# Tuning a nanobody against a GFA family protein

The target is a GFA family protein from Paracoccaceae, possibly a single domain of it: MAQGVEGRCLCGAITIEVGIHRAETGACHCARCRRWSGVALNVFTAAPDQVTVTGEVAIYESEIAERAFCPRCGTSLWLQNPGEDYEFMVGIFDGAKDYPLISEIYIDRAFASCRFAGEHTRSTQADYEAKHPHIAEVD

The binder starts as this 117-residue nanobody: QLQLVESGGGLVQAGGSLRLSCTASGSAHSMGWFRQGPGKEREFVAVIFMRSGYTYYVDSVKGRFTISRDNAKNTLYLQMNSLKSEDTAVYYCAAKAFVSGIYKPYWGKGTRVTVSS

Computed backbone of the complex, before any changes:
Amino acid sequence: MAQGVEGRCLCGAITIEVGIHRAETGACHCARCRRWSGVALNVFTAAPDQVTVTGEVAIYESEIAERAFCPRCGTSLWLQNPGEDYEFMVGIFDGAKDYPLISEIYIDRAFASCRFAGEHTRSTQADYEAKHPHIAEVD
Amino acid sequence: QLQLVESGGGLVQAGGSLRLSCTASGSAHSMGWFRQGPGKEREFVAVIFMRSGYTYYVDSVKGRFTISRDNAKNTLYLQMNSLKSEDTAVYYCAAKAFVSGIYKPYWGKGTRVTVSS
Repeated sequence: MAQGVEGRCLCGAITIEVGIHRAETGACHCARCRRWSGVALNVFTAAPDQVTVTGEVAIYESEIAERAFCPRCGTSLWLQNPGEDYEFMVGIFDGAKDYPLISEIYIDRAFASCRFAGEHTRSTQADYEAKHPHIAEVD
Repeated sequence: QLQLVESGGGLVQAGGSLRLSCTASGSAHSMGWFRQGPGKEREFVAVIFMRSGYTYYVDSVKGRFTISRDNAKNTLYLQMNSLKSEDTAVYYCAAKAFVSGIYKPYWGKGTRVTVSS
């Protein structure tokens, strides 16, 4: 378990303090994550009771999740499924620079230029959805 | 501070229906319901996103519970049908909102629902 880290958007209007969490990341190449992040989603998770958000975030609401961003500078901040932990964009937290990538999902959908190097778990859409039934990717 | 006041709890027979209400003192990004049964941890029940109107339910209540909002009254509802004994809990209204520069969840005091056989 990692101790606290602080993140911020590009312009500094939004800051986020995260308490106890696991110091590891996971990446998603599905179409929703690709379109929102511009590449692949790369996140670490934290329980809501460990999270303090300061500043007026903007929320994009979809059928399955909220996606938060800075309305001033556009920085993507987090994804959160209803009732679940926050999934924070790792890149806005300087203290997370050494967190290992431990998994990539939807690897069969990954753009060639966006695949992560290294040894870690890689799952296809079919493999992931067999363990996590949900609506098929929308493009 | 955002104030959330629940009402509508009570005693109901199994198979019966009950409607919970929650009145909020201000705007929220999402509002929802959680519940805590005897000796159990608080669990998620349902949420509605205030701008889009999308709803989401925990599997155990899908098809039986309906979350809705009356914007004119700034009131959140939970219509609970086909109630079962395992639905017995204190039901808490929750909202995620910006208040004084901080985005966080706010909670009501809860309203008790008891389902008898």

Numbering runs sequentially along each chain, without an antibody scheme. The site includes target strand residues such as V53, I59, E61, E66 and W78, plus loop stretches G55–V57, S62–A65 and P82–G83, so it mixes nonpolar surface with acidic side chains. Every structure, gain, loss and tie described here is a computational estimate, with nothing measured.

Each round mutates the working design, meaning the best nanobody so far.

## Round 1: F49H

Problem: Up, down or flat: how does F49H affect predicted binding?

Solution: Down. Binder F49 rests against target E61, E66 and P82. Histidine is smaller and more polar, and may cover that patch poorly, though the variant has no reliable pose to inspect. F49 stays.

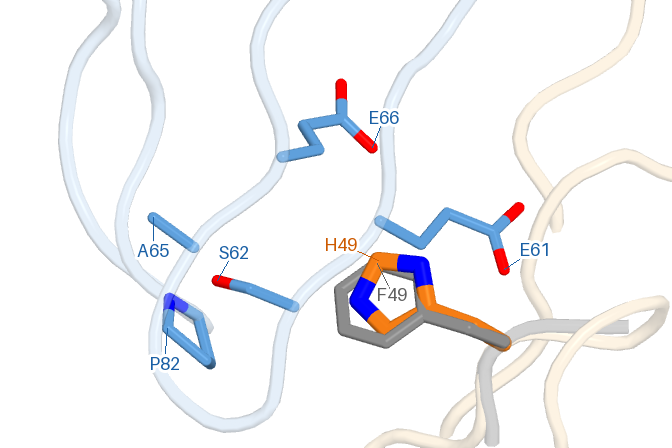
F49H near target E61, E66 and P82, with the old side chain gray, the new one orange and target residues blue. These views use one predicted model apiece and draw its polar contacts as dashes; the discussion ignores those that don't recur across predictions.

## Round 2: Y54K

Problem: Suppose we swap in Y54K. Is that a predicted upgrade?

Solution: No, more of a wash. Binder Y54 lies along target E61, S62 and E63, while lysine only grazes E61 despite its complementary charge. Binder F34 replaces F44 against target G83, and binder S52 and Y56 lose some packing. Y54 stays.

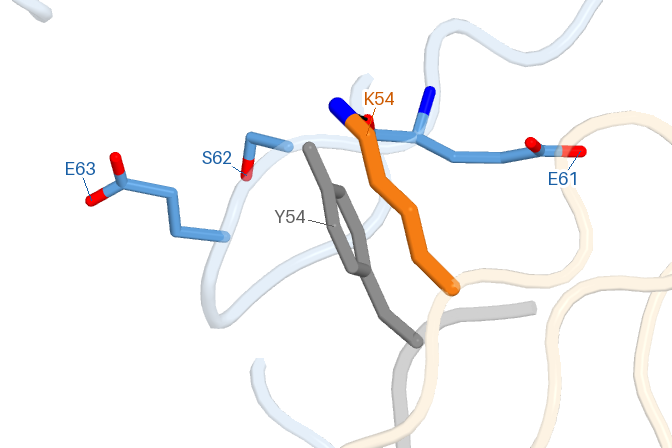
Y54K beside target E61, S62 and E63.

## Round 3: S52V and T55K

Problem: Is modelled binding tighter or looser after S52V and T55K?

Solution: Looser. Binder S52 hydrogen-bonds to target E61 through both backbone and side chain, while binder T55 has no steady contact. Losing the serine hydroxyl is a plausible cause, but the mutations come together and leave no dependable pose. Both are dropped.

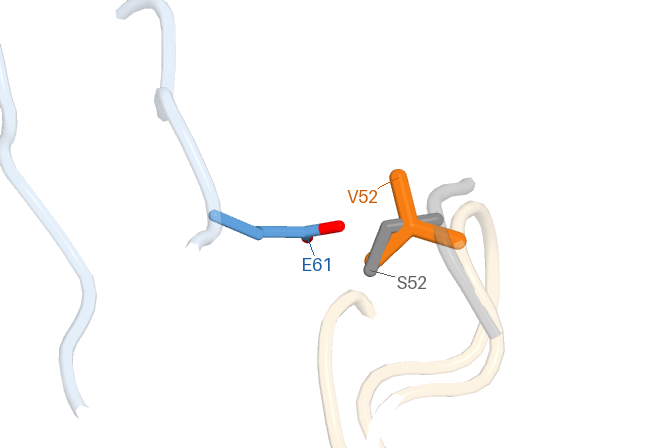
S52V beside target E61.

## Round 4: F49N

Problem: Does F49N send predicted binding up, down or nowhere?

Solution: Down. The variant cannot be placed with confidence. A short polar amide is probably a poor substitute for the ring that spans target E61, E66 and P82, so F49 remains.

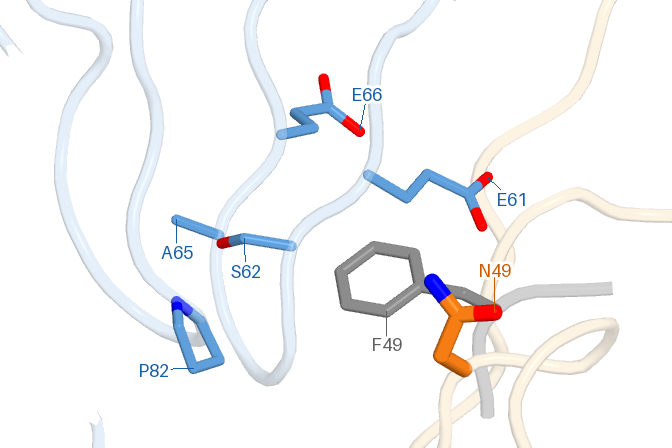
F49N near target E61, E66 and P82.

## Round 5: F49V

Problem: Would F49V be an upgrade for computed binding?

Solution: No, a downgrade. Again no trustworthy pose emerges. Valine is nonpolar but short, which suggests that covering target E61, E66 and P82 takes reach as well as hydrophobicity. The working design is unchanged.

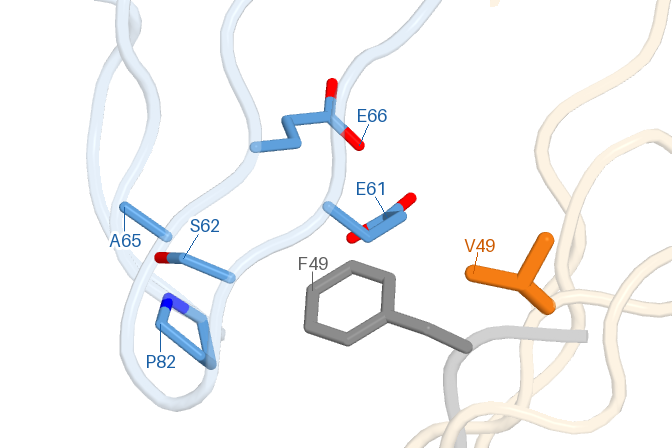
F49V near target E61, E66 and P82.

## Round 6: F49W and F98L

Problem: Tighter or looser predicted binding after F49W and F98L?

Solution: Tighter. Binder W49 keeps target E61 and P82 but gives up E66, while binder L98 keeps target E56 but gives up G55. Tryptophan's broad ring may fit the proline better, although the contacts show no obvious gain and neither mutation is tested alone. Both carry forward.

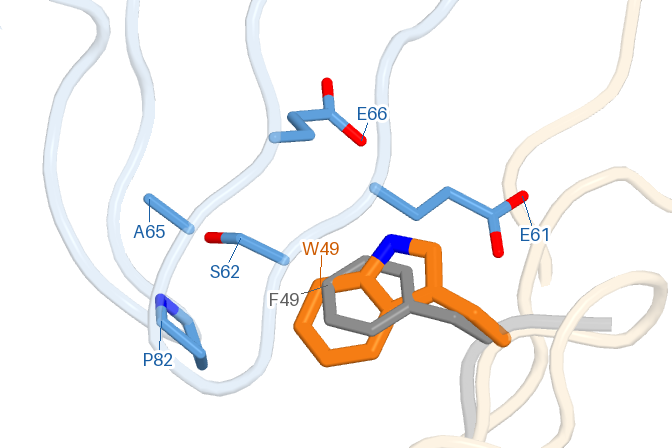
F49W near target E61, E66 and P82.

## Round 7: S52F and I102N

Problem: Up, down or flat: where does modelled binding go with S52F and I102N?

Solution: Down, by a lot. Phenylalanine puts bulk where binder S52 offers target E61 a hydroxyl, and asparagine replaces an isoleucine that just brushes target V53 and T54. With no reliable pose, either could be responsible. Neither is kept.

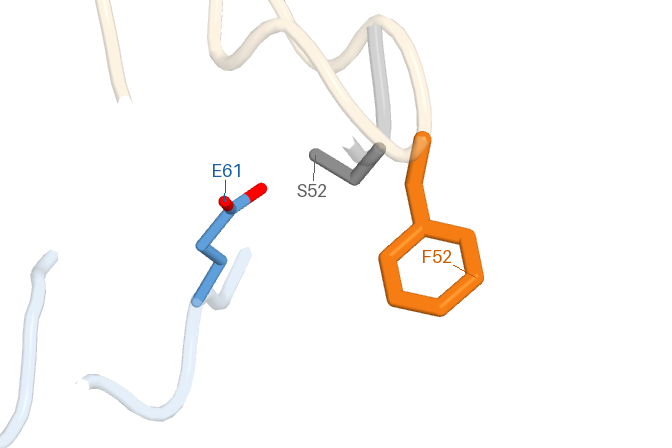
S52F beside target E61.

## Round 8: M50L and Y54N

Problem: Suppose we introduce M50L and Y54N. Is that a predicted upgrade?

Solution: Yes, an upgrade. Where tyrosine only packs, binder N54 hydrogen-bonds to the backbone of target E61 and S62 and still touches E63. Binder L50 grazes target E61, where methionine has no steady contact, and binder K96 gains a hydrogen bond to target Y86. A short amide plausibly suits this exposed backbone, but the credit belongs to the pair, and both are kept.

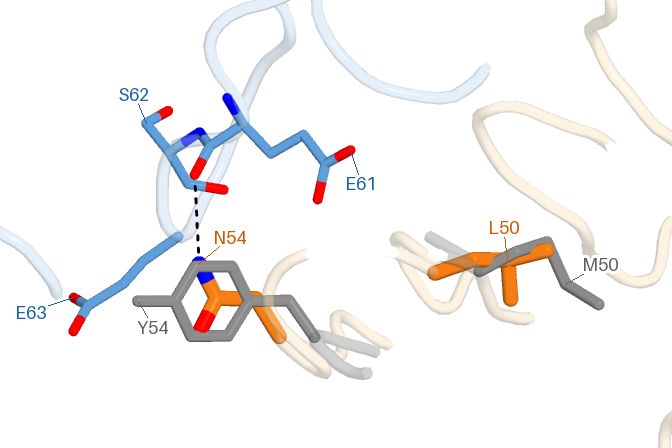
Y54N and M50L with target E61, S62 and E63.

## Round 9: R51K

Problem: Is computed binding tighter or looser after R51K?

Solution: Neither, really. Binder residue 51 bonds to target E61 through its backbone in both versions, and the positive charge is conserved, which may explain the tie. Binder S52 loses its packing against that glutamate. R51 stays.

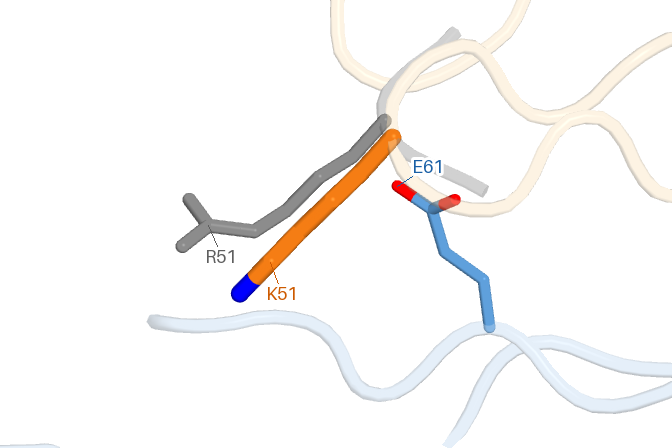
R51K beside target E61.

## Round 10: W49R and T55K

Problem: With W49R and T55K, is predicted binding up, down or flat?

Solution: Sharply down. In the working design, W49 covers target E61, I64, A65 and P82, and binder T55 skims target E63. The variant has no convincing pose. Added positive charge apparently cannot make up for the ring's packing, even near glutamates, though the two effects are inseparable here. Both are discarded.

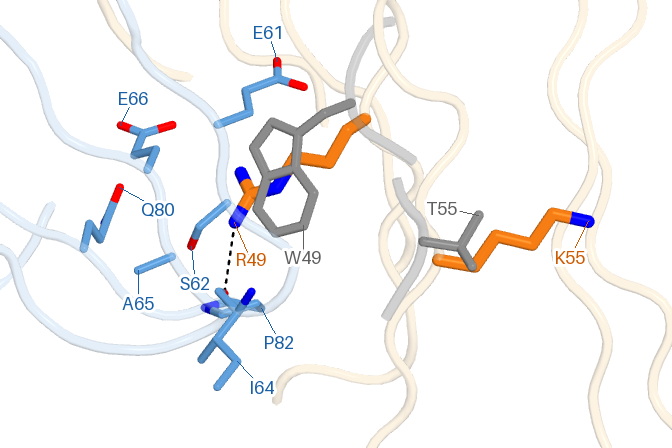
W49R and T55K with target E61, I64, A65, E66 and P82.

## Round 11: Y56V

Problem: Would swapping in Y56V upgrade modelled binding?

Solution: Yes, an upgrade. Binder V56 retains tyrosine's contacts with target I64 and P82 and lets go of H134. Binder W49 now also reaches target E66, so a compact nonpolar neighbor may help the tryptophan settle. V56 joins the working design.

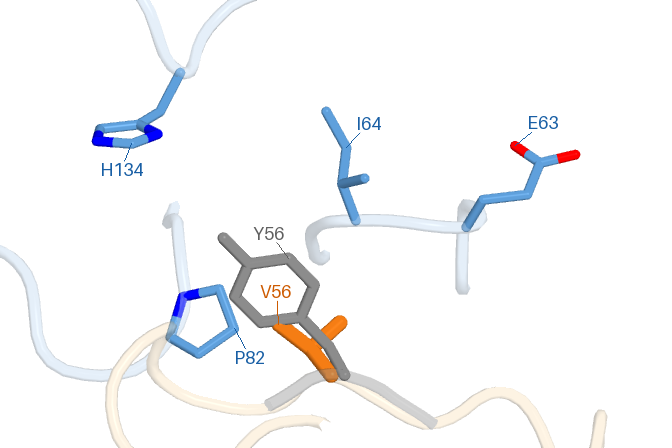
Y56V with target E63, I64, P82 and H134.

## Round 12: W49Y and I102W

Problem: Should we expect tighter or looser binding after W49Y and I102W?

Solution: Much looser, in the prediction. Tyrosine puts a smaller ring with a polar tip in place of the one covering target E61, A65, E66 and P82. Tryptophan adds bulk where binder I102 only grazes target V53. No dependable pose shows which matters, and both are dropped.

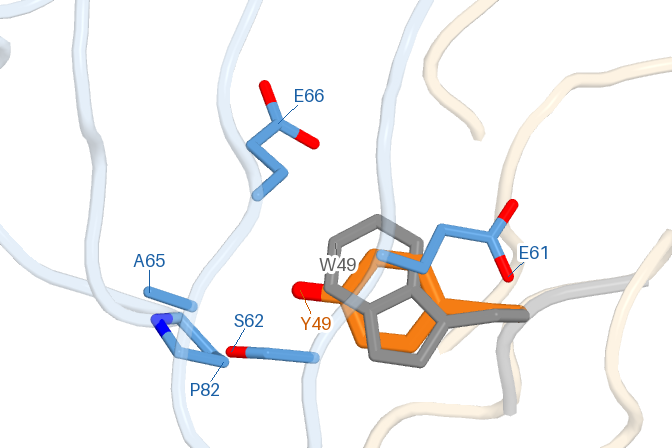
W49Y near target E61, A65, E66 and P82.

## Round 13: G101N

Problem: Up, down or flat: how does G101N affect computed binding?

Solution: Up. Binder N101 preserves glycine's backbone-to-backbone hydrogen bond with target G55, and binder I102 now packs against target T54. Asparagine is less flexible than glycine, so it may steady the loop without a side-chain contact of its own. N101 carries forward.

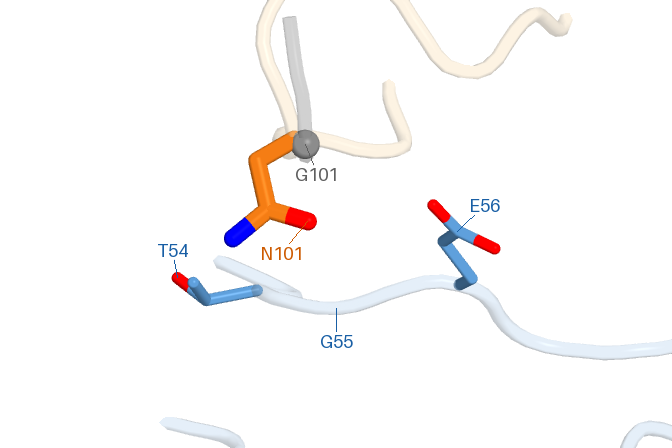
G101N beside target T54, G55 and E56.

## Round 14: N101H

Problem: Suppose we try N101H. Is that a predicted upgrade?

Solution: No, a downgrade. Histidine keeps the backbone bond to target G55 and adds packing and a hydrogen bond with target E56, but binder I102 loses target T54. The ring may shift the loop unfavorably. N101 stays.

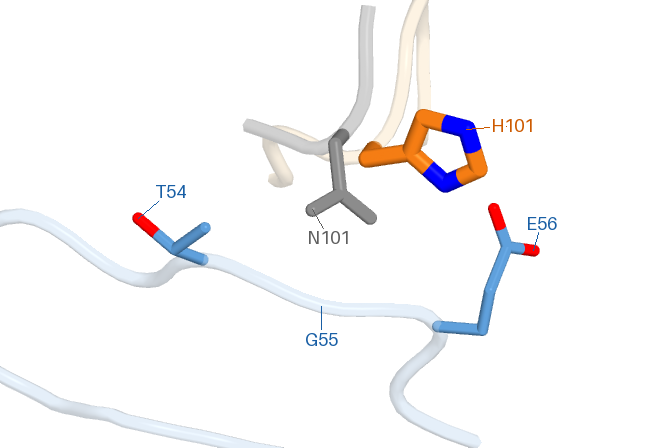
N101H beside target T54, G55 and E56.

## Round 15: N101Q

Problem: Tighter or looser modelled binding after N101Q?

Solution: Looser. Glutamine also keeps the bond to target G55 and adds one to target E56, so the contacts do not explain the decline. As with histidine, an extra hydrogen bond is no guarantee of a gain. N101 remains.

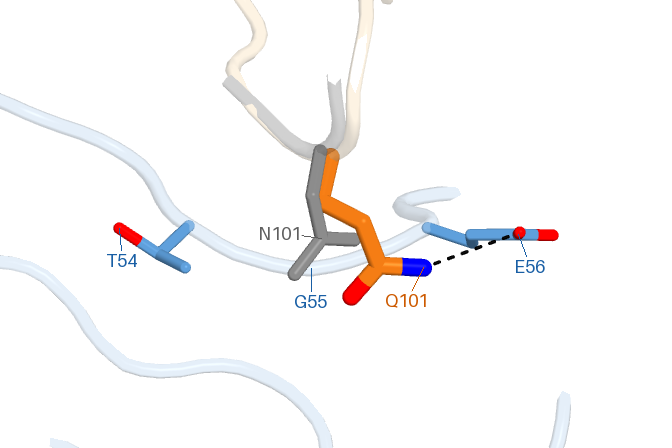
N101Q beside target T54, G55 and E56.

## Round 16: N54Y and N101E

Problem: Is predicted binding up, down or flat with N54Y and N101E?

Solution: Far down. Restoring tyrosine removes the amide that bonds to the backbone of target E61 and S62, and binder E101 would put a negative charge near target E56. Either could hurt, but there is no reliable pose to check. Neither is kept.

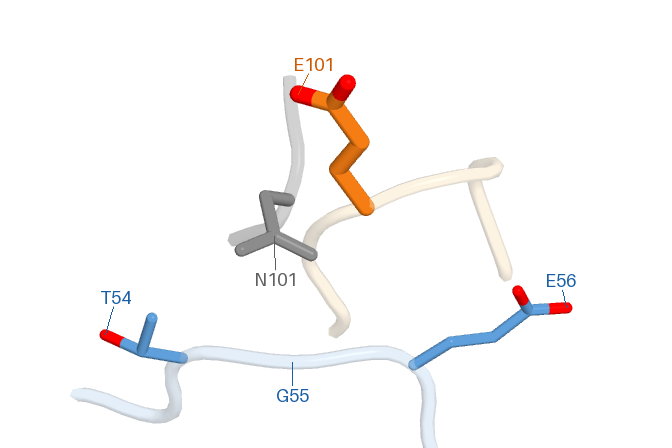
N101E beside target T54, G55 and E56.

## Round 17: S52N and Y103K

Problem: Would S52N with Y103K upgrade computed binding?

Solution: No, a large downgrade. Binder Y103 pairs backbones with target V53, nestles against V53, V57, I59 and W78, and hydrogen-bonds to E66. Lysine is unlikely to replace that aromatic packing, and S52N may separately disturb the bonds to target E61. The variant's placement is uncertain, and both mutations are dropped.

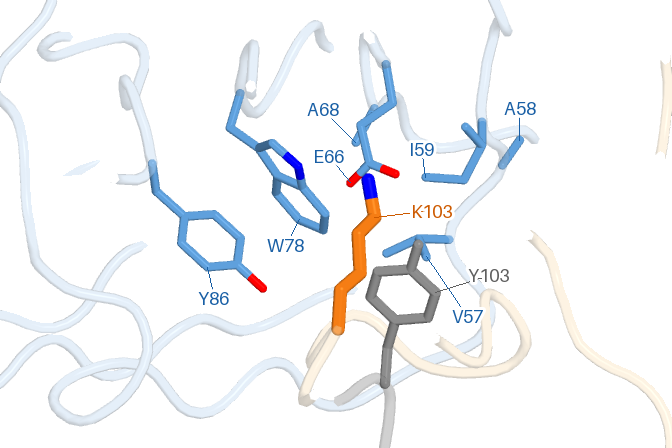
Y103K, laid onto the earlier design's pose, with target V57, I59, E66 and W78.

## Round 18: H29Y

Problem: Is predicted binding tighter or looser after H29Y?

Solution: Neither, really. Binder Y29 keeps histidine's contact with target I59 and adds packing and a hydrogen bond to the backbone of target V57. Binder W49 gains a hydrogen bond to target E66, and binder I102 meets target T52. However, binder K96 loses target Y86 and binder Y103 loses target I59, so the changes may cancel. H29 stays.

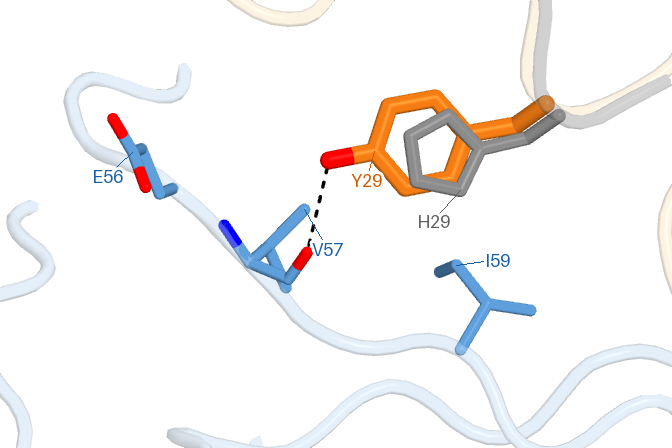
H29Y with target E56, V57 and I59.

## The resulting design

The best design dates from round 13 and carries F49W, M50L, Y54N, Y56V, F98L and G101N. It is predicted to bind far better than the start, and its interface is modelled with confidence.

Its sequence is: QLQLVESGGGLVQAGGSLRLSCTASGSAHSMGWFRQGPGKEREFVAVIWLRSGNTVYVDSVKGRFTISRDNAKNTLYLQMNSLKSEDTAVYYCAAKALVSNIYKPYWGKGTRVTVSS

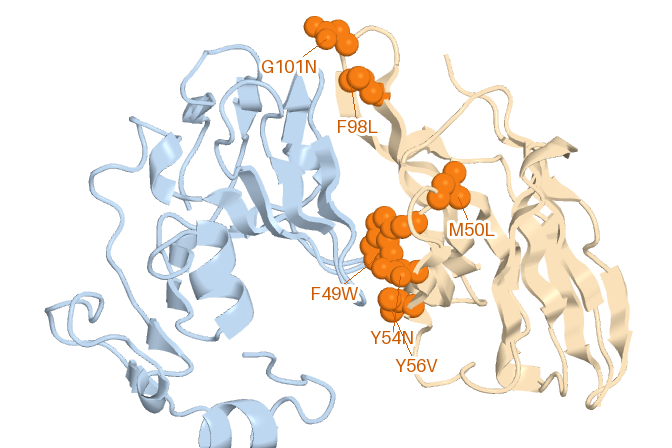
The final complex, with the target pale blue, the binder pale orange and side chains that differ from the start as orange spheres.

## What this target wants

The predictions favor a large, mostly nonpolar aromatic at binder position 49, covering target E61, I64, A65, E66 and P82, with a compact valine at binder position 56 sharing target I64 and P82. Binder Y103 covers the nonpolar patch around target V57 and W78, and binder K96 forms a salt bridge with target E66, though neither is tested alone.

Around target E61 and S62, the favored design uses small hydrogen-bonding side chains: serine at binder position 52 and asparagine at 54. The support for both comes from paired mutations. At binder position 101, whose backbone bonds to target G55, asparagine fares better than glycine, histidine or glutamine.

The predictions argue against smaller side chains at binder position 49 and longer ones at 101. They also give no support to adding positive charge simply because the site is acidic: no variant with a new lysine or arginine improves predicted binding.